An antibody Fv against a plant 14-3-3 protein

The surface covered by this binder was mostly helical, with a short loop at one edge, and it mixed exposed aromatic and aliphatic side chains with charged ones. It belonged to a 14-3-3 domain-containing protein from Lithocarpus litseifolius, and the binder was an antibody Fv. Every structure and binding outcome described here was computed rather than measured.

Target sequence: MAVAASAREENVYMGKLAEQAQRYEEMVEFMEKVSAAVKSKELTIEERNLLSVAYKNVIGARRALWRIISSIE

Starting design: VH: EVKLVESGGGLVQPGGSLRLSCATSGFTFSSFFMAWVRQPPGKALEWLAFILNFILDDTTDYSASVKGRFTISRDNSQSILYLQMNTLRAEDSATYYCARMRVVTYPLEYWGQGTLVTVSA VL: QVLMTQTPLSLPVSLGDQASISCRSSQSVLSSIASFDPEWYLQKPGQSPKLLIYKVSNRFSGVPDRFSGSGSGTDFTLKISRVEAEDLGVYYCFQSFPMPFTFGGGTKLEIK

Folding the sequences together gives this model.
Amino acid sequence: MAVAASAREENVYMGKLAEQAQRYEEMVEFMEKVSAAVKSKELTIEERNLLSVAYKNVIGARRALWRIISSIE
Amino acid sequence: EVKLVESGGGLVQPGGSLRLSCATSGFTFSSFFMAWVRQPPGKALEWLAFILNFILDDTTDYSASVKGRFTISRDNSQSILYLQMNTLRAEDSATYYCARMRVVTYPLEYWGQGTLVTVSA
Amino acid sequence: QVLMTQTPLSLPVSLGDQASISCRSSQSVLSSIASFDPEWYLQKPGQSPKLLIYKVSNRFSGVPDRFSGSGSGTDFTLKISRVEAEDLGVYYCFQSFPMPFTFGGGTKLEIK
């Protein structure tokens, strides 16, 4: 039971931890390492869902922040 | 080694159309965001459009200057980015660049060499 | 639309000088919440632009350490500690938050 996790497996694990911590920019960084290493059709359903969650939260947070900043002026 | 090569530029009359291609290699194309940027001769750079990756359904968006006239698209199976340019005007004359982009850092990390579009009568 | 105003438009220097290029955004952004601080690009004569600095102060791979970025709020600066011939060209700052994304007007670094 001393088999080391692959870099892909470690990045998926770190992506899940980042999601739990609500650190979505970090989540994107980990999950993009997974997607950059393989062809798009080789991503698992879990990996694709993690990428989708990460992207939607980063993009959504930036849009929400812009609305807040614009209202304060 | 990341490589981006634009093609399809040339001379076109006002009101005409042109399709630019950006052939890519050295990375998993479908996993990256892509952008088009132009530069009129002697002028500053202008961002035109982006297209997101397959996870985000290749969602597109445009600058106001080209929205409704230009269409960004991608062929993920061939690793080619496109820009369809319709209703061309003299002010669209520029060198057109494709670039690879990421969400988190937003850098236009790698750029092609550019292709020249000249719109004149 | 967020406007990025660069100064100066032209910066004549001698080789070995320090150079400083300014970029001001029309909108302040809280840096602790989001990563939408400007990037810097160099376009050498006859070439396409290349990324130098992202997220205000991070050098892209292969960028010499004589390049440094700094700033906060609306005011950002690119510094070159000792200008070399290969540094000549036009420098652009760029913001990608929010749409539409905008470049600054450019600063031409040239020999006196």

Numbering is sequential along each chain and follows no antibody scheme. Binder residues are marked VH or VL, and all others are the target's. Each step was compared with the template, the best design up to that point.

At the start, the first VH loop lay along Ser35 to Ser40, the second gathered around Tyr55, and VH Arg102 in the third formed a salt bridge with Glu32. VL covered Arg62, Leu65 and Trp66.

Step 1 altered the binder by two mutations, VH Thr28 to Tyr and VL Phe97 to Ile. The threonine had hydrogen-bonded to the Val38 backbone and touched Lys39, while the phenylalanine had rested on Arg62, Leu65 and Trp66. The predicted grip tightened, and this variant became the template. VH Tyr28 lay across Ala37, Val38 and Lys39, whereas VL Ile97 only grazed Arg62 and Leu65. VH Val103 also reached Ile59, and VL Leu30 reached Ile69. A broad ring may have suited the target's loop, but the two effects could not be separated.

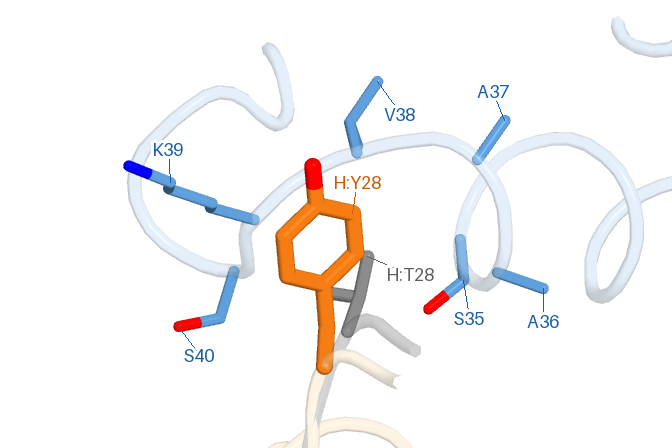
VH Thr28 to Tyr beside Ser35 to Ser40, with the old side chain gray, the new one orange and target residues blue. Each close-up shows one of several predicted models, with close polar atoms joined by dashes; the text goes by what most predictions agree on, which may be fewer bonds.

Step 2 combined VH Tyr28 to Thr with VH Phe54 to Asn. The tyrosine had covered Ala37 to Lys39, and the phenylalanine Ser40 and Leu43. Predicted binding showed a loss relative to the template, which was kept. VH Thr28 found no stable partner, and VH Asn54 only brushed Arg48. Trading rings for small polar groups probably buried less surface, though either mutation could have been responsible.

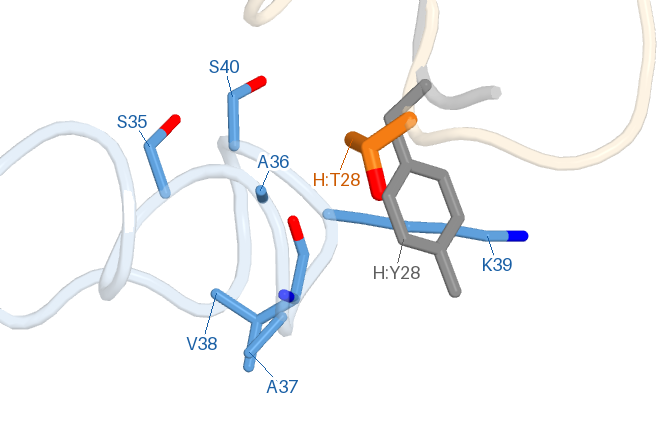
VH Tyr28 to Thr beside target residues Ser35 to Ser40.

Step 3 changed VH Phe33, which had leaned on Tyr55, to His. Once this mutation was introduced, the modelled interaction persisted much as before, and the template stayed. The histidine still touched Tyr55 and hydrogen-bonded to it and to Glu32. VH Asn53 gained contact with Tyr55 and VL Lys55 a salt bridge with Glu25, but VH Tyr28 left Ala37, and VH Ser30 and VH Phe54 left Ser40. These gains and losses may have cancelled.

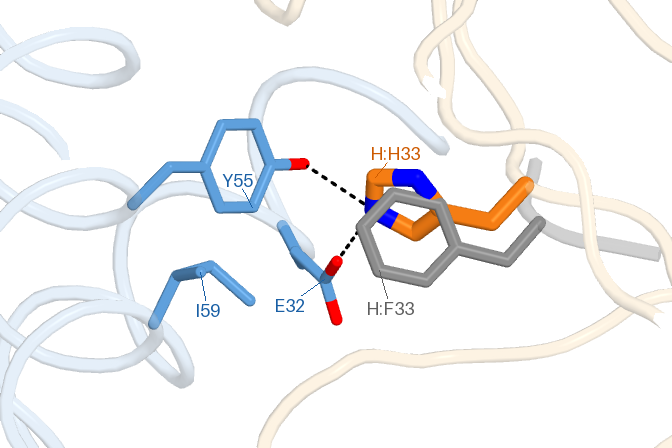
VH Phe33 to His with the target's Glu32, Tyr55 and Ile59.

Step 4 took VH Phe32, which had rested against Ala36, to Tyr. Judged against the template, the variant's predicted hold was firmer, and the mutation was carried forward. VH Tyr32 itself hardly met Ala36, which VH Tyr28 now covered. The added hydroxyl may have helped indirectly by repositioning the VH loop, since the residue's own contacts did not explain the gain.

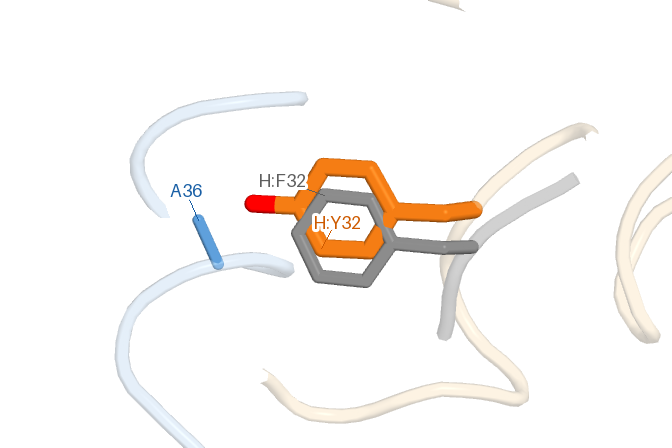
VH Phe32 to Tyr near the target's Ala36.

Step 5 altered the binder by VH Phe33 to His and VL Ile97 to Leu. The phenylalanine had sat against Tyr55, and the isoleucine had just reached Arg62. The computed grip tightened greatly, and both mutations entered the template. VH His33 stayed on Tyr55, while VL Leu97 settled against Arg62 and Leu65. Leucine branches farther from the backbone than isoleucine, which may have fitted it to Leu65 and the aliphatic stem of Arg62. The histidine alone had been neutral in step 3, hinting at the leucine, but that was on a different template and the two may have cooperated.

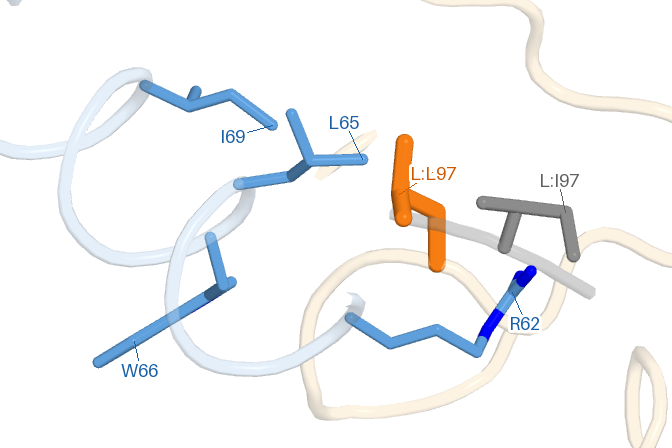
VL Ile97 to Leu with the target's Arg62, Leu65, Trp66 and Ile69.

Step 6 examined VH Leu52 to Ile, at a residue that had only skimmed Ile59. The result was a large loss in predicted binding, and the template was retained. VH Ile52 met Tyr55 and VH Leu56 met Lys56, but the salt bridge between VL Lys55 and Glu25 disappeared. Branching next to the backbone may have disturbed the loop and the seating of the Fv, at a cost that the new contacts did not repay.

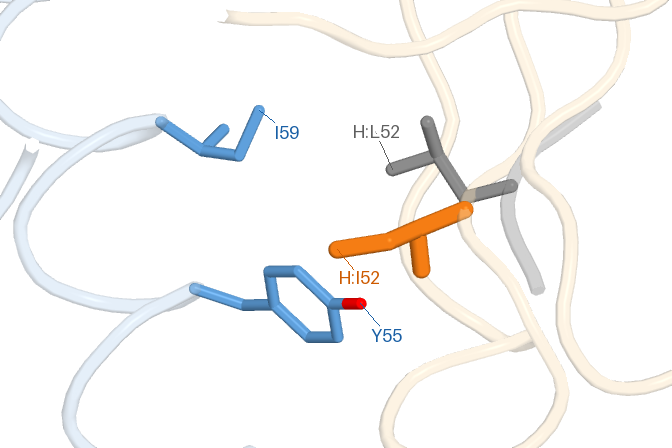
VH Leu52 to Ile with the target's Tyr55 and Ile59.

Step 7 paired VH Tyr28 to Leu with VL Leu97 to Ile. The tyrosine had spanned Ala36 to Lys39, and VL Leu97 had lain against Arg62 and Leu65. With both introduced, the predicted interaction weakened sharply, and neither was kept. The binder could not be placed reliably on the target, so no contacts were available to explain the loss.

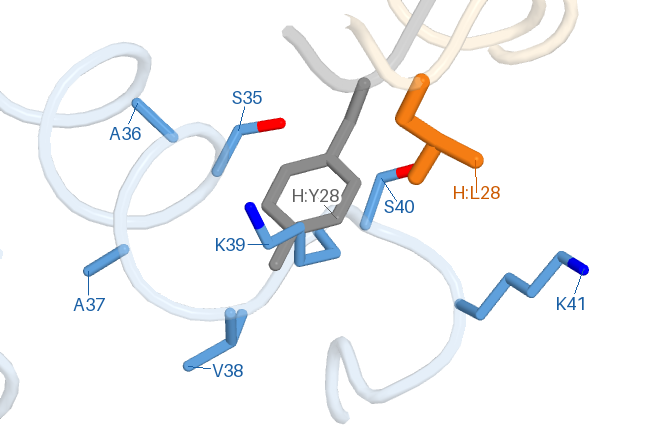
VH Tyr28 to Leu beside target residues Ser35 to Lys41.

Step 8 shortened VH Ile55 to Val. The isoleucine had nestled among Arg48, Leu51, Ser52 and Tyr55. The variant's expected hold was neither firmer nor looser, so the template stood. Valine gave up Arg48 but retained the other partners, suggesting that a smaller hydrophobic group was enough for this patch.

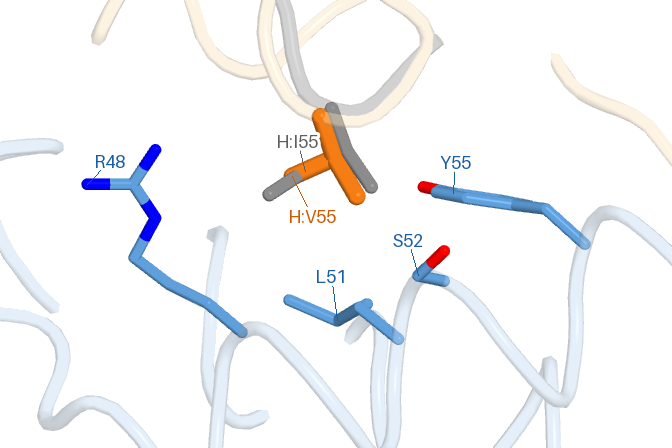
VH Ile55 to Val with the target's Arg48, Leu51, Ser52 and Tyr55.

Step 9 altered the binder by VH Leu52 to Asn and VL Ile33 to His. The leucine had grazed Ile59, and the isoleucine had made no lasting contact. The modelled grip loosened greatly, and the pair was dropped. Neither new side chain engaged the target consistently, leaving the loss unexplained by contacts. Together with step 6, it was compatible with a role for VH Leu52 in shaping its loop, although the VL mutation could also have done harm.

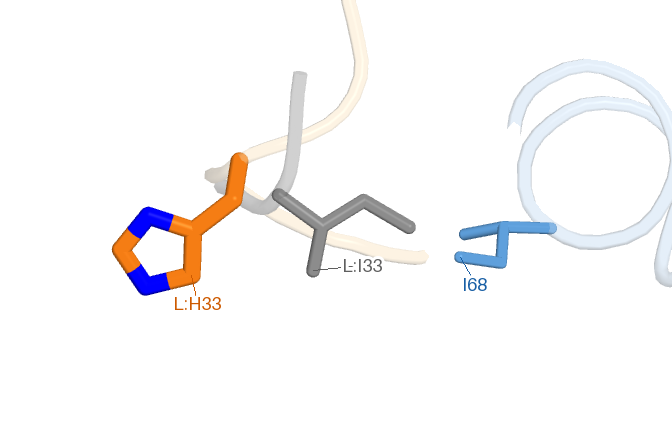
VL Ile33 to His near the target's Ile68.

Step 10 examined VH Asn53 to Gln together with VH Leu56 to Phe. Both old residues had pressed on Tyr55, and the asparagine had also hydrogen-bonded to it. Predicted binding fell far below that of the template, which remained in place. VH Phe56 still touched Tyr55, but VH Gln53 only brushed Ser35. VH His33 lost Tyr55 and VH Val104 lost Glu25, while VH Phe54 gained Arg48. One or both larger side chains probably upset the close fit around Tyr55.

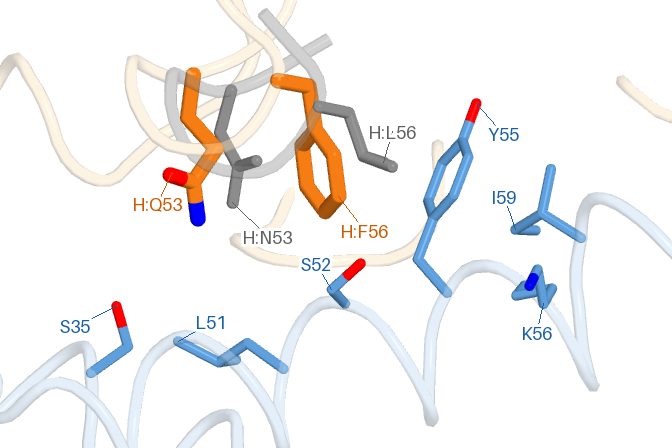
VH Leu56 to Phe and VH Asn53 to Gln with the target's Ser35, Leu51, Ser52, Tyr55, Lys56 and Ile59.

Step 11 joined VH Tyr28 to Thr with VH His33 to Leu. The tyrosine had covered Ala36 to Lys39, and the histidine had met Tyr55. Once these were introduced, the computed interaction weakened, and the template was unchanged. VH Thr28 reached only Lys39, and VH Leu33 had no regular partner. Reduced coverage at either site could have accounted for this.

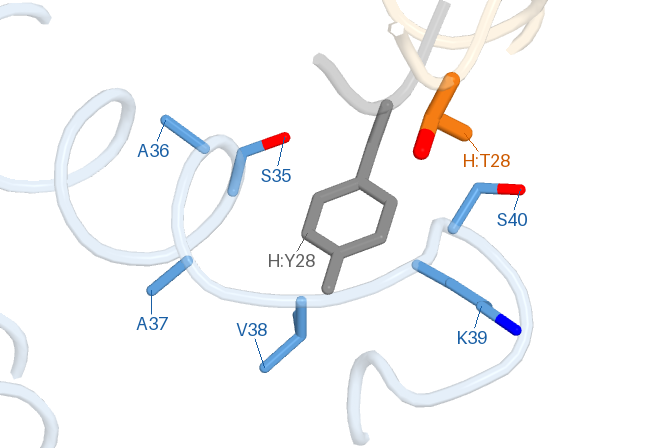
VH Tyr28 to Thr along the target's Ser35 to Ser40.

Step 12 made the mutations VH Tyr28 to Thr and VH His33 to Phe, again replacing the partners of Ala36 to Lys39 and of Tyr55. Judged against the template, the predicted hold was much looser, and the variant was set aside. VH Thr28 bonded to the Val38 backbone and touched Lys39, and VH Phe33 lay on Tyr55 and Ile59. VH Ser31 gained a hydrogen bond to Ser35 and VH Phe54 reached Arg48, but VH Asn53 no longer packed against Tyr55, nor VH Val104 against Glu25. Since phenylalanine and histidine had been comparable in step 3, losing the tyrosine seemed the likelier cause, though this was not isolated.

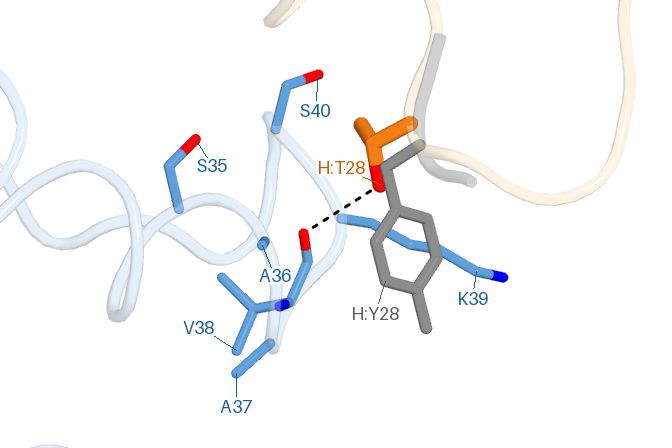
VH Tyr28 to Thr with the target segment from Ser35 to Ser40.

Step 13 altered the binder by VH Tyr32 to Ala, removing a ring that had scarcely reached Ala36. The predicted grip stayed about as it was, and the template kept its tyrosine. The alanine made no persistent contact, while VH His33 gained a hydrogen bond to Tyr55 and VH Leu56 touched Ile59. Neither ring nor hydroxyl appeared necessary, so the advantage over phenylalanine in step 4 remained unexplained.

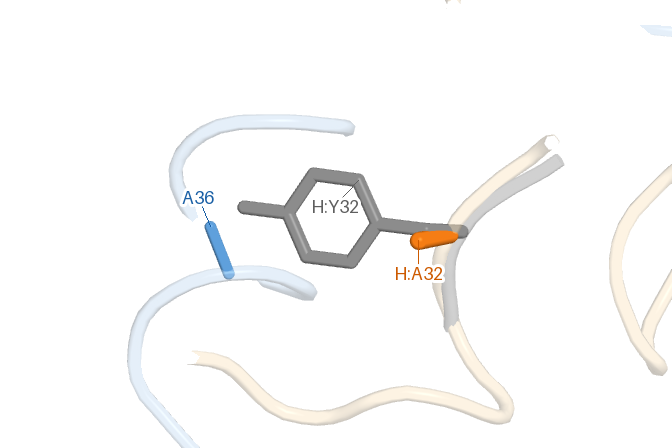
VH Tyr32 to Ala near the target's Ala36.

Step 14 examined VH Tyr32 to Gly, at the same marginal contact with Ala36. The result was a large predicted loss, and the mutation was discarded. Glycine did not engage the target. VH His33 again bonded to Tyr55, but VH Tyr28 lost Ala36 and Ala37, and VH Ser30 lost its hydrogen bond to Ser40. Because alanine had been tolerated, the likely cause was glycine's flexible backbone, which may have let neighbouring residues drift from the target.

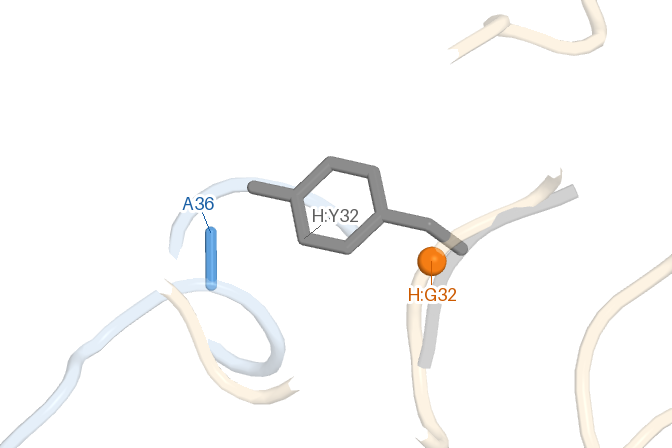
VH Tyr32 to Gly near the target's Ala36.

Step 15 combined VL Val29 to Leu with VL Leu97 to Val. The former had lacked a stable contact, and the latter had rested on Arg62 and Leu65. Once both were introduced, the modelled interaction weakened greatly, and neither was adopted. The binder shifted on the target. VL Leu29 remained unengaged, VL Val97 only grazed Arg62 and Ala64, VL Ile33 met Ala61, and VL Lys55 lost its salt bridge with Glu25. Valine, branched near the backbone like isoleucine, may have fitted poorly, but VL Leu29 could also have reshaped its own loop.

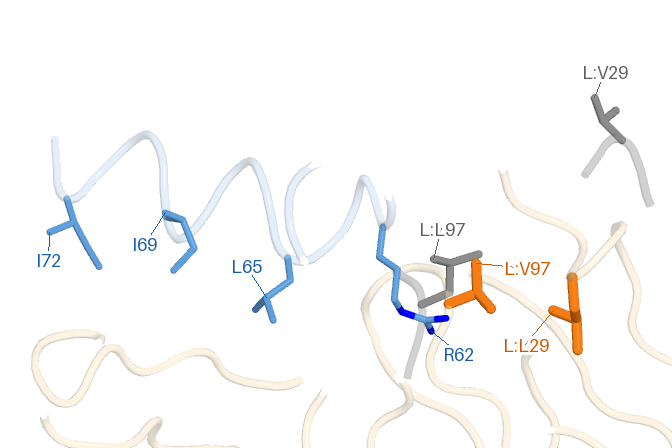
VL Leu97 to Val and VL Val29 to Leu with the target's Arg62, Leu65, Ile69 and Ile72.

The best design overall was the template from step 5, carrying VH Thr28 to Tyr, VH Phe32 to Tyr, VH Phe33 to His and VL Phe97 to Leu. It was predicted to bind far better than the start, and its interface was modelled with confidence.

Final design: VH: EVKLVESGGGLVQPGGSLRLSCATSGFYFSSYHMAWVRQPPGKALEWLAFILNFILDDTTDYSASVKGRFTISRDNSQSILYLQMNTLRAEDSATYYCARMRVVTYPLEYWGQGTLVTVSA VL: QVLMTQTPLSLPVSLGDQASISCRSSQSVLSSIASFDPEWYLQKPGQSPKLLIYKVSNRFSGVPDRFSGSGSGTDFTLKISRVEAEDLGVYYCFQSLPMPFTFGGGTKLEIK

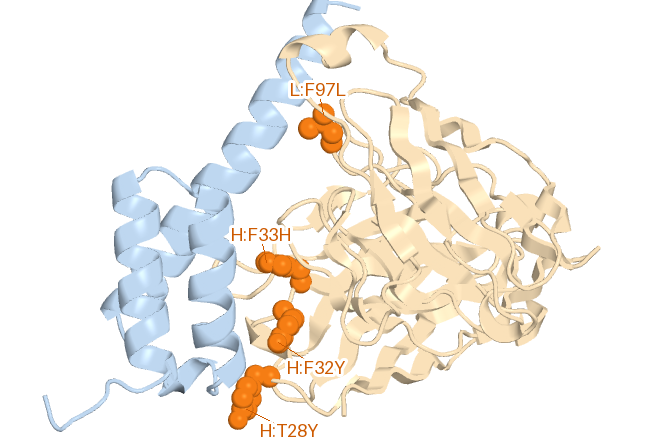
The final complex, with the target pale blue, the binder pale orange and the side chains that differ from the start as orange spheres.

For this target, the predictions favored a tyrosine at VH 28 spread over Ala36 to Lys39, and a leucine at VL 97 against Arg62 and Leu65, although neither position was ever mutated alone. Around Tyr55 they favored a compact group: a ring at VH 33, a hydrogen-bonding asparagine at VH 53, isoleucine or valine at VH 55 and leucine at VH 56. VH Phe54 on Ser40 and Leu43 and VL Pro98 on Trp66 and Ile69 extended the packing. VH Arg102 and VL Lys55 supplied positive charges for Glu32 and Glu25, though their necessity went untested.

The predictions also favored care at positions that hardly met the target, with leucine at VH 52 and tyrosine or alanine at VH 32. They argued directly against isoleucine at VH 52 and glycine at VH 32. On the weaker evidence of paired mutations, they disfavored smaller residues at VH 28 and VH 54, enlarging VH 53 and VH 56 together, and replacing VL Leu97 with isoleucine or valine.